Mutating a nanobody against a DUF6984 protein

The target was a DUF6984 domain-containing protein from Bacteroidota.

Target sequence: MAERREVREEELVLVKHLIQLGGENPSDFELPMMVDDYENAVMGSINFTEPEKSPYKGDIVQVVYRDVDRVPVVITLTKNENNEILDMDFWKKDFSKLQQYPKPEDVQIFNNNGLV

Starting nanobody sequence: QVQLVESGGGLVQAGDSLRLSCAASGRTDGVLGYGWFRQAPGKERERVASISYLFRSIDYADSVKGRFTISRDNAKRTLYLQMNTLKPEDTAVYYCAAVERNDKWYWGQGTQVTVSS

In silico complex, binder last:
């Protein structure tokens, strides 16, 4: 199922940036140094905190960027009811493999009412 | 848990058409998209066509645009791939996939399509 590994620097940098974009302070969160990505993960999603530890509370922020193949990717950062970072979910429009991980400057706030 | 069963594959001649079906069962309320993928011998699995509910969009690989059409029958919970003007290069095992949050993928066992010249 999931295989635990050390968090990558690019993932940690992105999470901290997303917390700030969501109007919160990264120093208010204790980010785990180990993450799960699913064995068949294609689009780059990772899990920071096990869902059974505490239930999902809400989204901190949703952002969007274009991969190098120009396909949009929506990224959602979430938290649980203990206010721990839960997961960072990547959703690429056409389900193709993520080609390049985004830098903080590449992402911008995603407005859900723009899905239509 | 989503369970997927493909059908409709077979041996055909170049220029022929085939329609693949993918029956979905189980808990589908978490599914955010469906797709058809294929894998030819010695090649990596590739996306053929996809439906994304988040983006409300349908996408095709360049190699099949204008020839293949993905569709869905909600009442039957069945995904289709209409494949027209088949070419030998389309020979592959075709897989149906369902995708949920956090890169959670469910796959069928595949159906073989063989296109002879």
């Amino acid at each position: 199922m999931a295989e635990r590994r050390e968090v990558r620097e690019e993932e940690l940098v992105l999470v901290k940036h997303l917390i700030q974009l969501g109007g919160e302070n990264p120093s208010d969160f204790e980010l785990p140094m180990m993450v799960d990505d699913y064995e068949n993960a294609v689009m780059g999603s990772i899990n920071f905190t096990e869902p059974e530890k505490s239930p999902y509370k809400g989204d901190i922020v949703q952002v969007v960027y274009r991969d190098v193949d120009r396909v949009p990717v929506v990224i959602t950062l979430t938290k649980n009811e203990n206010n721990e970072i839960l997961d960072m979910d990547f959703w690429k429009k056409d389900f193709s493999k993520l080609q390049q991980y985004p830098k903080p400057e590449d992402v911008q706030i995603f407005n859900n009412n723009g899905l239509v | 848990q989503v369970q997927l069963v493909e059908s409709g594959g077979g041996l055909v001649q170049a220029g022929d058409s085939l329609r693949l079906s993918c029956a979905a069962s189980g808990r589908t309320d978490g599914v955010l998209g469906y797709g058809w993928f294929r894998q030819a011998p010695g090649k990596e699995r590739e996306r053929v066509a996809s439906i994304s509910y988040l983006f409300r969009s349908i996408d095709y690989a360049d190699s099949v645009k204008g020839r293949f059409t993905i569709s869905r029958d909600n009442a039957k919970r069945t995904l289709y791939l209409q494949m027209n003007t088949l070419k030998p290069e389309d020979t592959a095992v075709y897989y149906c996939a369902a995708v949920e949050r956090n890169d959670k993928w469910y796959w069928g066992q595949g159906t073989q399509v063989t296109v002879s010249s």

All structures and binding outcomes described here were computed, and none was measured.

Trial 1. R101Y replaced the binder's Arg101, a CDR3 residue that formed salt bridges with target Asp87 and Asp89. With this mutation, the nanobody was predicted to rank far below the starting design as a binder. No reliable bound structure emerged, probably because a neutral tyrosine could not complement the two acidic side chains. The starting sequence remained the working design.

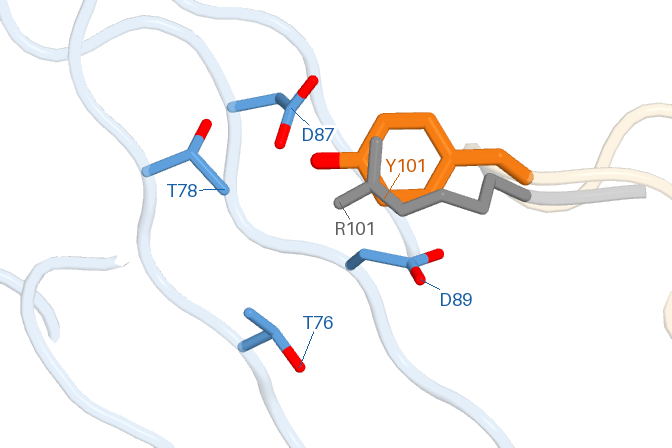
R101Y laid onto the earlier pose, with the old side chain gray, the new one orange and target residues, including Asp87 and Asp89, blue. In every panel, a dashed line is a polar contact in that particular model; the text counts only contacts that most of the models share.

Trial 2. D103G removed a CDR3 side chain from a residue that hydrogen-bonded to the target's loop backbone from Val42 to Ser45. The variant was predicted to be less able to bind and was dropped. Its placement was uncertain, but glycine presumably lacked the hydrogen-bond acceptors needed to hold that loop.

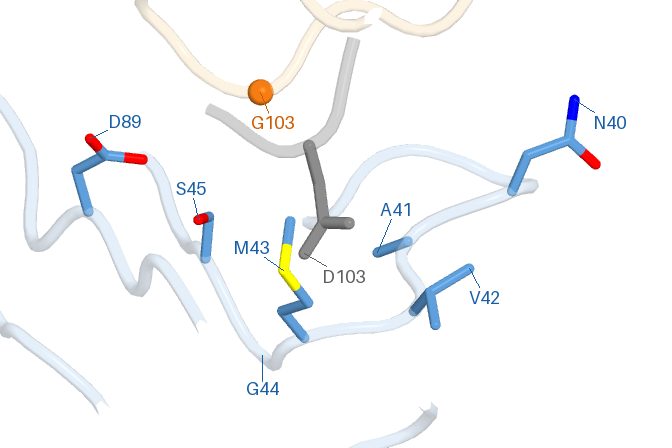
D103G laid onto the earlier pose, beside target residues Asn40 to Ser45.

Trial 3. S57K changed a CDR2 serine that only grazed target Lys93, while R101P replaced the salt-bridging arginine. The computed call was far worse, with no dependable binding mode. Proline removed a positive charge and may have distorted CDR3, although the two mutations' effects could not be separated.

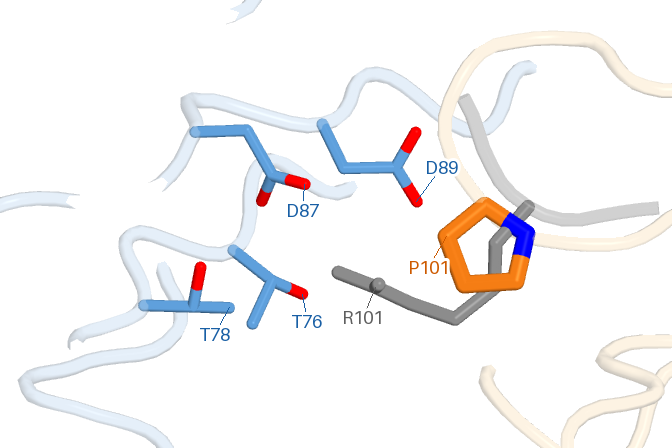
R101P near target Thr78, Asp87 and Asp89.

Trial 4. D59R reversed the charge of a CDR2 aspartate that paired with target Lys93 and lay against Asp94. In silico, affinity was expected to fall sharply. The complex could not be modelled with confidence; a likely cause was that attraction to the lysine had become repulsion.

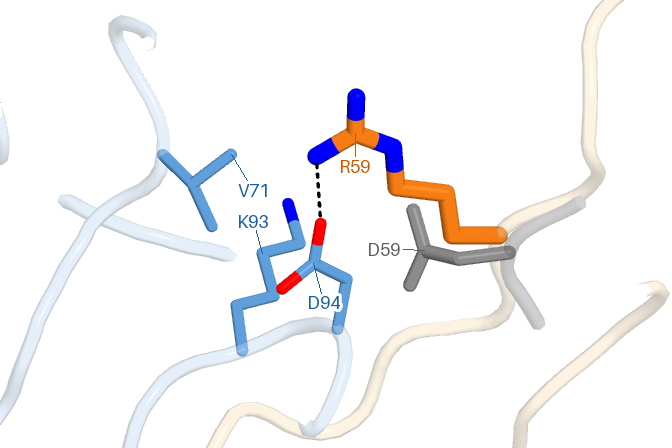
D59R near target Lys93 and Asp94.

Trial 5. S52G trimmed a CDR2 serine that hydrogen-bonded to target Trp91 and touched Phe95. With glycine there, the binder's predicted rank was far below the working design's. No trustworthy pose was found, suggesting that even this small side chain helped seat CDR2.

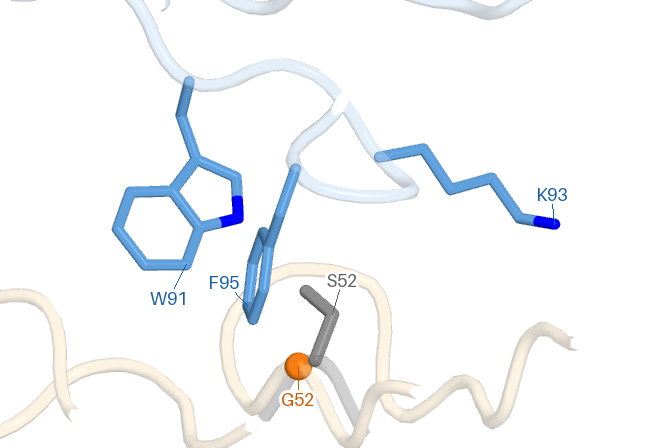
S52G beside target Trp91, Lys93 and Phe95.

Trial 6. R101I put a branched hydrophobic residue in place of the arginine facing target Asp87 and Asp89. This variant was expected to be much less able to bind, and its position on the target was unresolved. Like tyrosine and proline, isoleucine probably left the acidic patch without a partner.

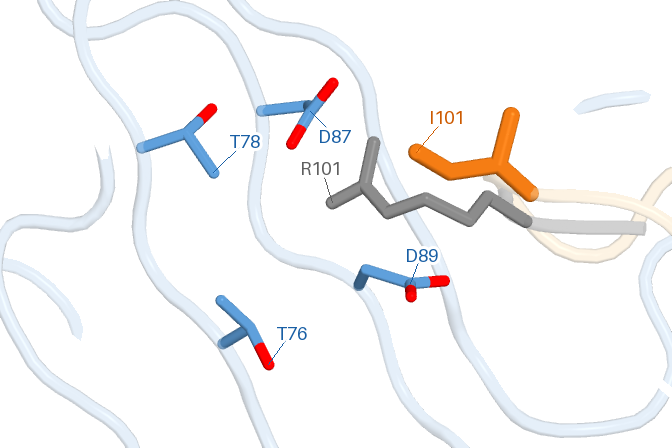
R101I laid onto the earlier pose, near target Asp87 and Asp89.

Trial 7. N102L and W105F changed CDR3 together. Binder Asn102 had touched target Tyr38 and hydrogen-bonded to Asp87 and, through its backbone, Asp89; binder Trp105 had rested on target Val42 and Phe95. The predicted call was far better, and both mutations entered the working design. Leu102 gave up the bond to Asp87 but kept the backbone bond, nestling among target Tyr38, Ser45, Asp87 and Asp89. Phe105 added contact with target Met43, and binder Asp103 gained a hydrogen bond to target Ser45. Closer packing was a plausible reason, though neither mutation could be credited alone.

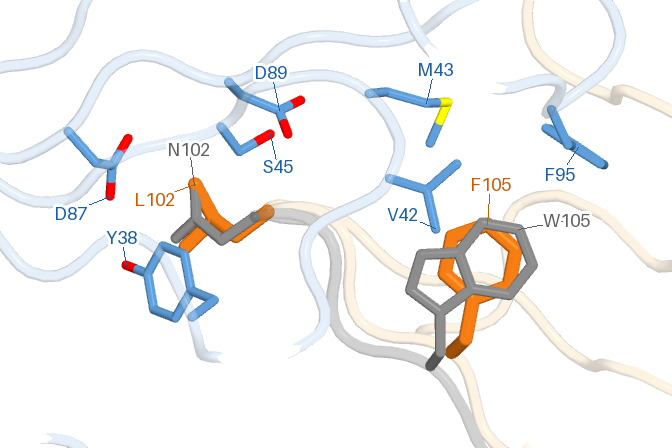
N102L and W105F with target Tyr38, Val42, Met43, Ser45 and Phe95.

Trial 8. L54I shifted the branch point of a CDR2 side chain lying on target Val74 and Trp91. In silico, it was expected to raise affinity, and it was carried forward. Ile54 touched the same residues, while binder Phe55 also reached target Val73. The new shape may have let CDR2 settle better on this hydrophobic surface.

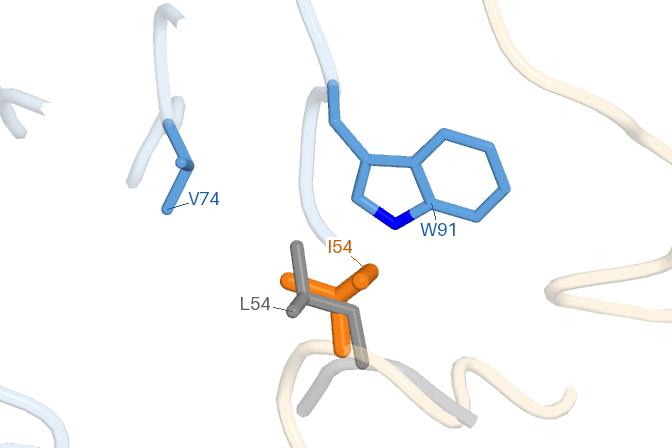
L54I against target Val74 and Trp91.

Trial 9. D103N neutralized the aspartate holding the target's Val42 to Ser45 loop. With the amide, the binder was predicted to rank below the working design. Asn103 bonded to target Ser45 and the Phe90 backbone, but the bonds to the loop backbone disappeared. Binder Arg47 and Ser52 also lost their bonds to target Asp94 and Trp91, respectively. A carboxylate probably suited the loop's backbone NH groups better than a similarly sized amide.

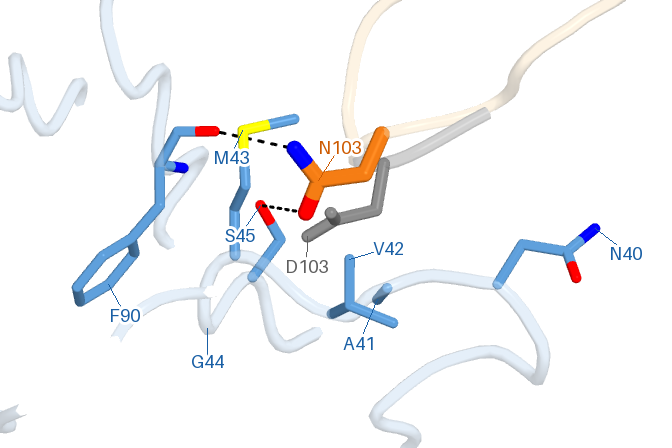
D103N with target Val42 to Ser45 and Phe90.

Trial 10. S57N altered the serine at the edge of target Lys93, and D103N again replaced the loop-binding aspartate. The pair was predicted to leave the binder far less able to bind. Asn57 remained peripheral, while Asn103 lost most bonds to the loop backbone. The drop exceeded that for D103N alone, which the contacts at position 57 did not explain.

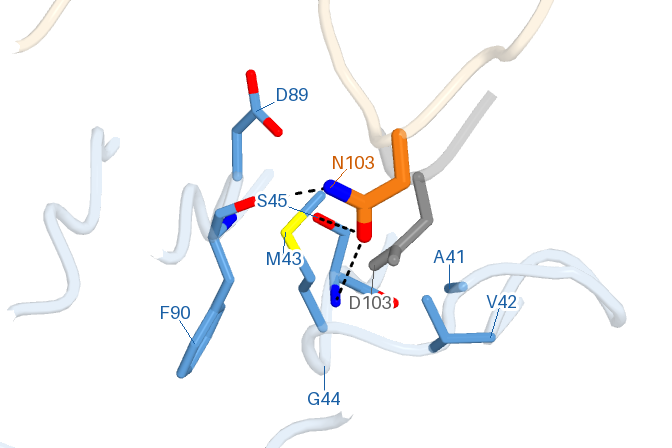
D103N beside target Ala41, Met43, Ser45 and Phe90.

Trial 11. V99E replaced a CDR3 valine resting on target Trp91 and Phe95, and D103W replaced the aspartate at the target loop. The computed verdict was far worse, without a credible bound arrangement. A charge against aromatic rings, a bulky ring in a polar site, or both could have been responsible.

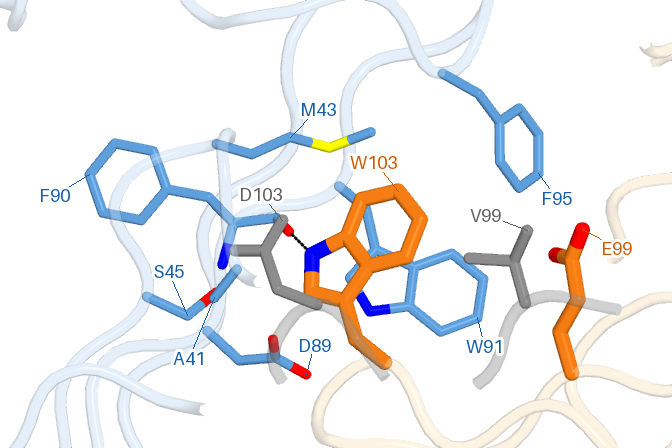
V99E and D103W near target Met43, Ser45, Trp91 and Phe95.

Trial 12. F105H exchanged the phenylalanine touching target Val42, Met43 and Phe95 for a smaller, more polar ring. Modelled affinity dropped steeply. His105 made no consistent contact, and binder Asp103 lost its bonds to the backbone of target Gly44 and Ser45. The hydrophobic ring may therefore have supported the neighboring polar interactions too.

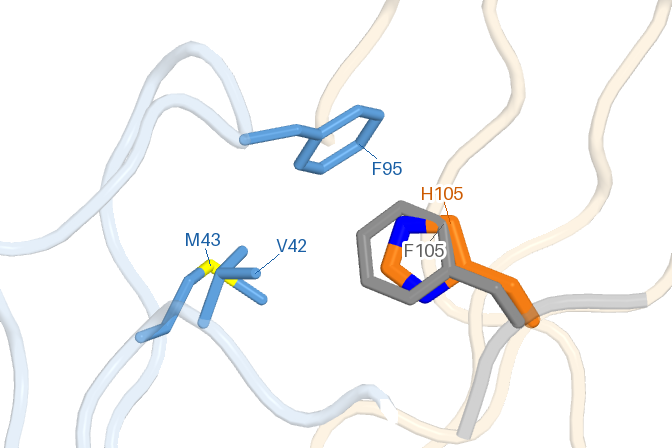
F105H with target Val42, Met43 and Phe95.

Trial 13. I54A shortened the side chain on target Val74 and Trp91, while R101H replaced the arginine that now paired with target Asp87 and touched Asp89. With both, the binder was expected to rank far below the working design. Ala54 retained only Trp91, and His101 hydrogen-bonded to Asp89 without a salt bridge. Lost packing and lost charge may both have contributed.

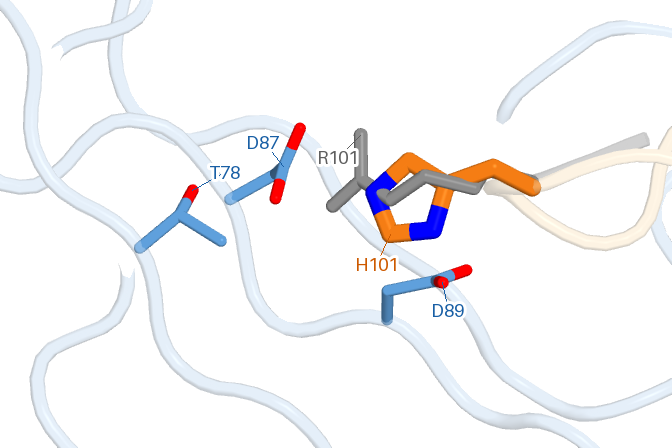
R101H near target Thr78, Asp87 and Asp89.

Trial 14. L102G removed the leucine side chain lodged among target Tyr38, Ser45, Asp87 and Asp89. The variant was predicted to bind much less well. Gly102 kept only the backbone bond to Asp89, suggesting that side-chain packing, and perhaps a less flexible CDR3, mattered as well.

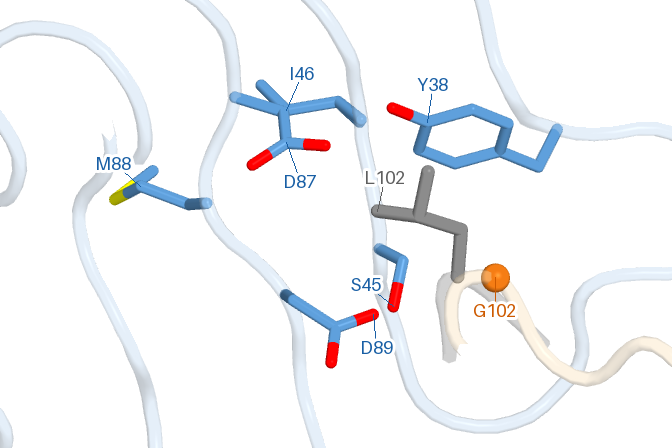
L102G among target Tyr38, Ser45, Asp87 and Asp89.

Trial 15. D103Y substituted an aromatic residue for the aspartate bonded to the target loop. The predicted call was worse. Tyr103 lay against target Met43, Trp91 and Phe95 and bonded to the Lys92 backbone. These contacts apparently did not repay the loss of the loop bonds and of binder Arg47's salt bridge.

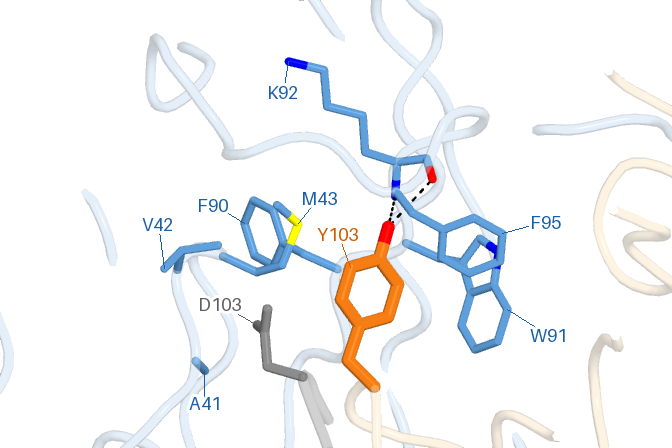
D103Y with target Met43, Trp91, Lys92 and Phe95.

Trial 16. D59R replaced the partner of target Lys93, and L102R replaced the leucine beside target Tyr38. In silico, the combination was expected to lower affinity greatly, and it gave no reliable pose. D59R alone had behaved similarly in the starting design, so the charge reversal may have been sufficient.

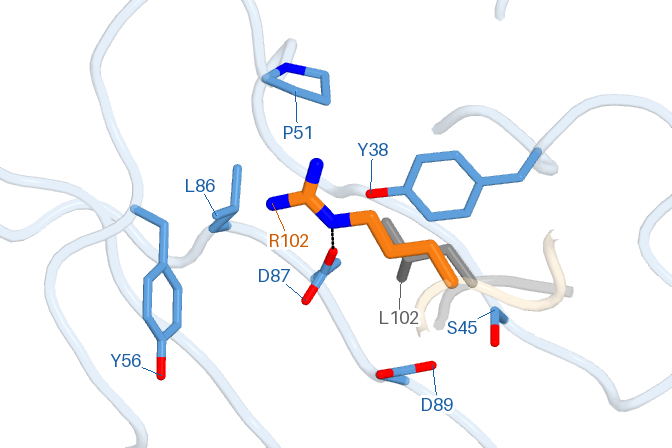
L102R near target Tyr38, Asp87 and Asp89.

Trial 17. L102R and F105I changed the residues resting on target Tyr38 and on Val42, Met43 and Phe95, respectively. With these mutations, the binder ranked below the working design in the predictions. Arg102 formed a salt bridge with target Asp87 and touched Tyr38 and Pro51, but Ile105 found no lasting contact. Losing the ring may have outweighed the new charge pair, though neither mutation was tested alone.

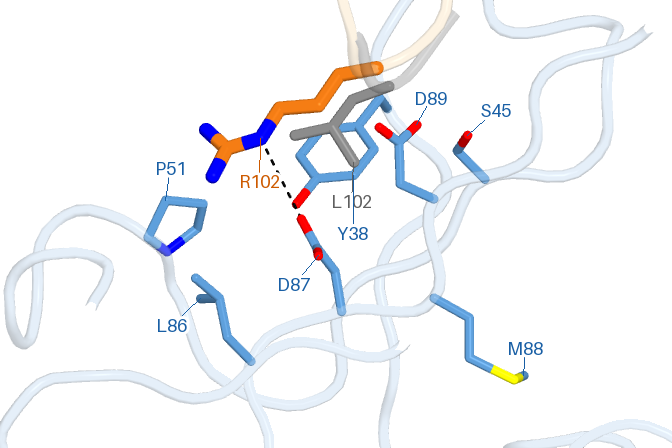
L102R with target Tyr38, Pro51 and Asp87.

Trial 18. S52N enlarged the CDR2 residue that bonded to target Trp91 and touched Phe95. The variant was predicted to be better able to bind and became the working design. Asn52 kept both interactions, added packing against target Trp91 and Lys93, and bonded to the Lys93 backbone. The longer polar side chain probably reached partners that serine, and still more glycine, could not.

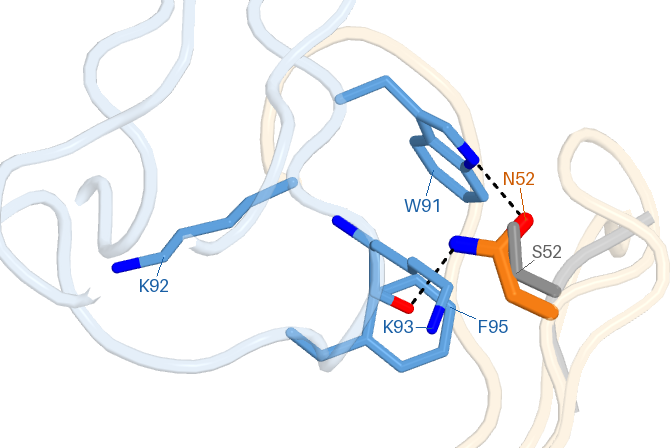
S52N beside target Trp91, Lys93 and Phe95.

Trial 19. L102D introduced an acid where leucine had contacted target Tyr38, Ser45, Asp87 and Asp89. The computed call was far worse. Asp102 hydrogen-bonded to Tyr38 and kept the backbone bond, but it sat close to both target aspartates, making charge repulsion the likely cost.

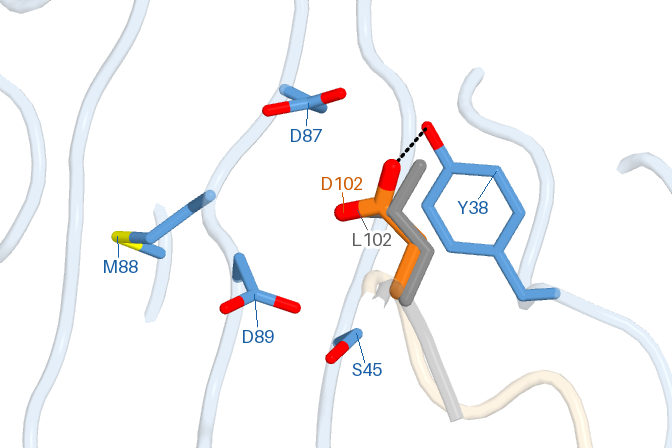
L102D among target Tyr38, Asp87 and Asp89.

The best design overall carried S52N, L54I, N102L and W105F. It was predicted to bind far better than the starting nanobody, and its interface was modelled with confidence.

Final sequence: QVQLVESGGGLVQAGDSLRLSCAASGRTDGVLGYGWFRQAPGKERERVASINYIFRSIDYADSVKGRFTISRDNAKRTLYLQMNTLKPEDTAVYYCAAVERLDKFYWGQGTQVTVSS

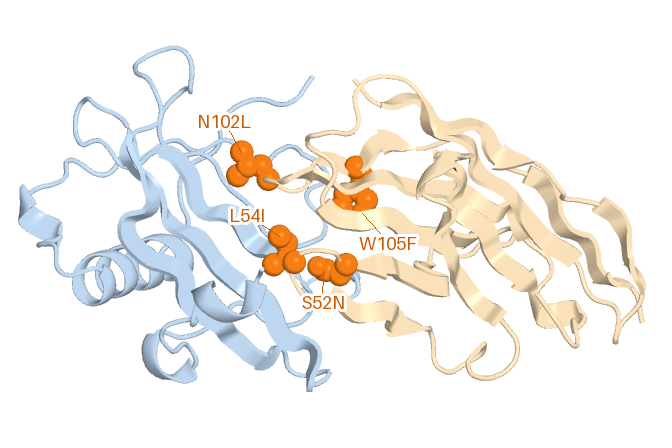
The final complex, with the target pale blue, the binder pale orange and the side chains of S52N, L54I, N102L and W105F as orange spheres.

The predictions favored a binder that covered target Trp91 and Phe95 and their surroundings with hydrophobic side chains, here Leu32, Ile54, Phe55, Val99 and Phe105. An asparagine at binder position 52 combined packing with hydrogen bonds on the same surface, and a leucine at 102 filled the space beside target Tyr38. Around this packing, they favored matched charges: binder Arg101 by target Asp87 and Asp89, binder Asp59 by target Lys93, and the unmutated framework Arg47 by target Asp94. At binder position 103, aspartate suited the target's Val42 to Ser45 backbone better than any replacement tried.

The changes to avoid in the binder, by these predictions, were removing the charge at 101 or 103, reversing it at 59, placing an acid at 102, cutting 52 or 102 back to glycine, and making the ring at 105 smaller and polar.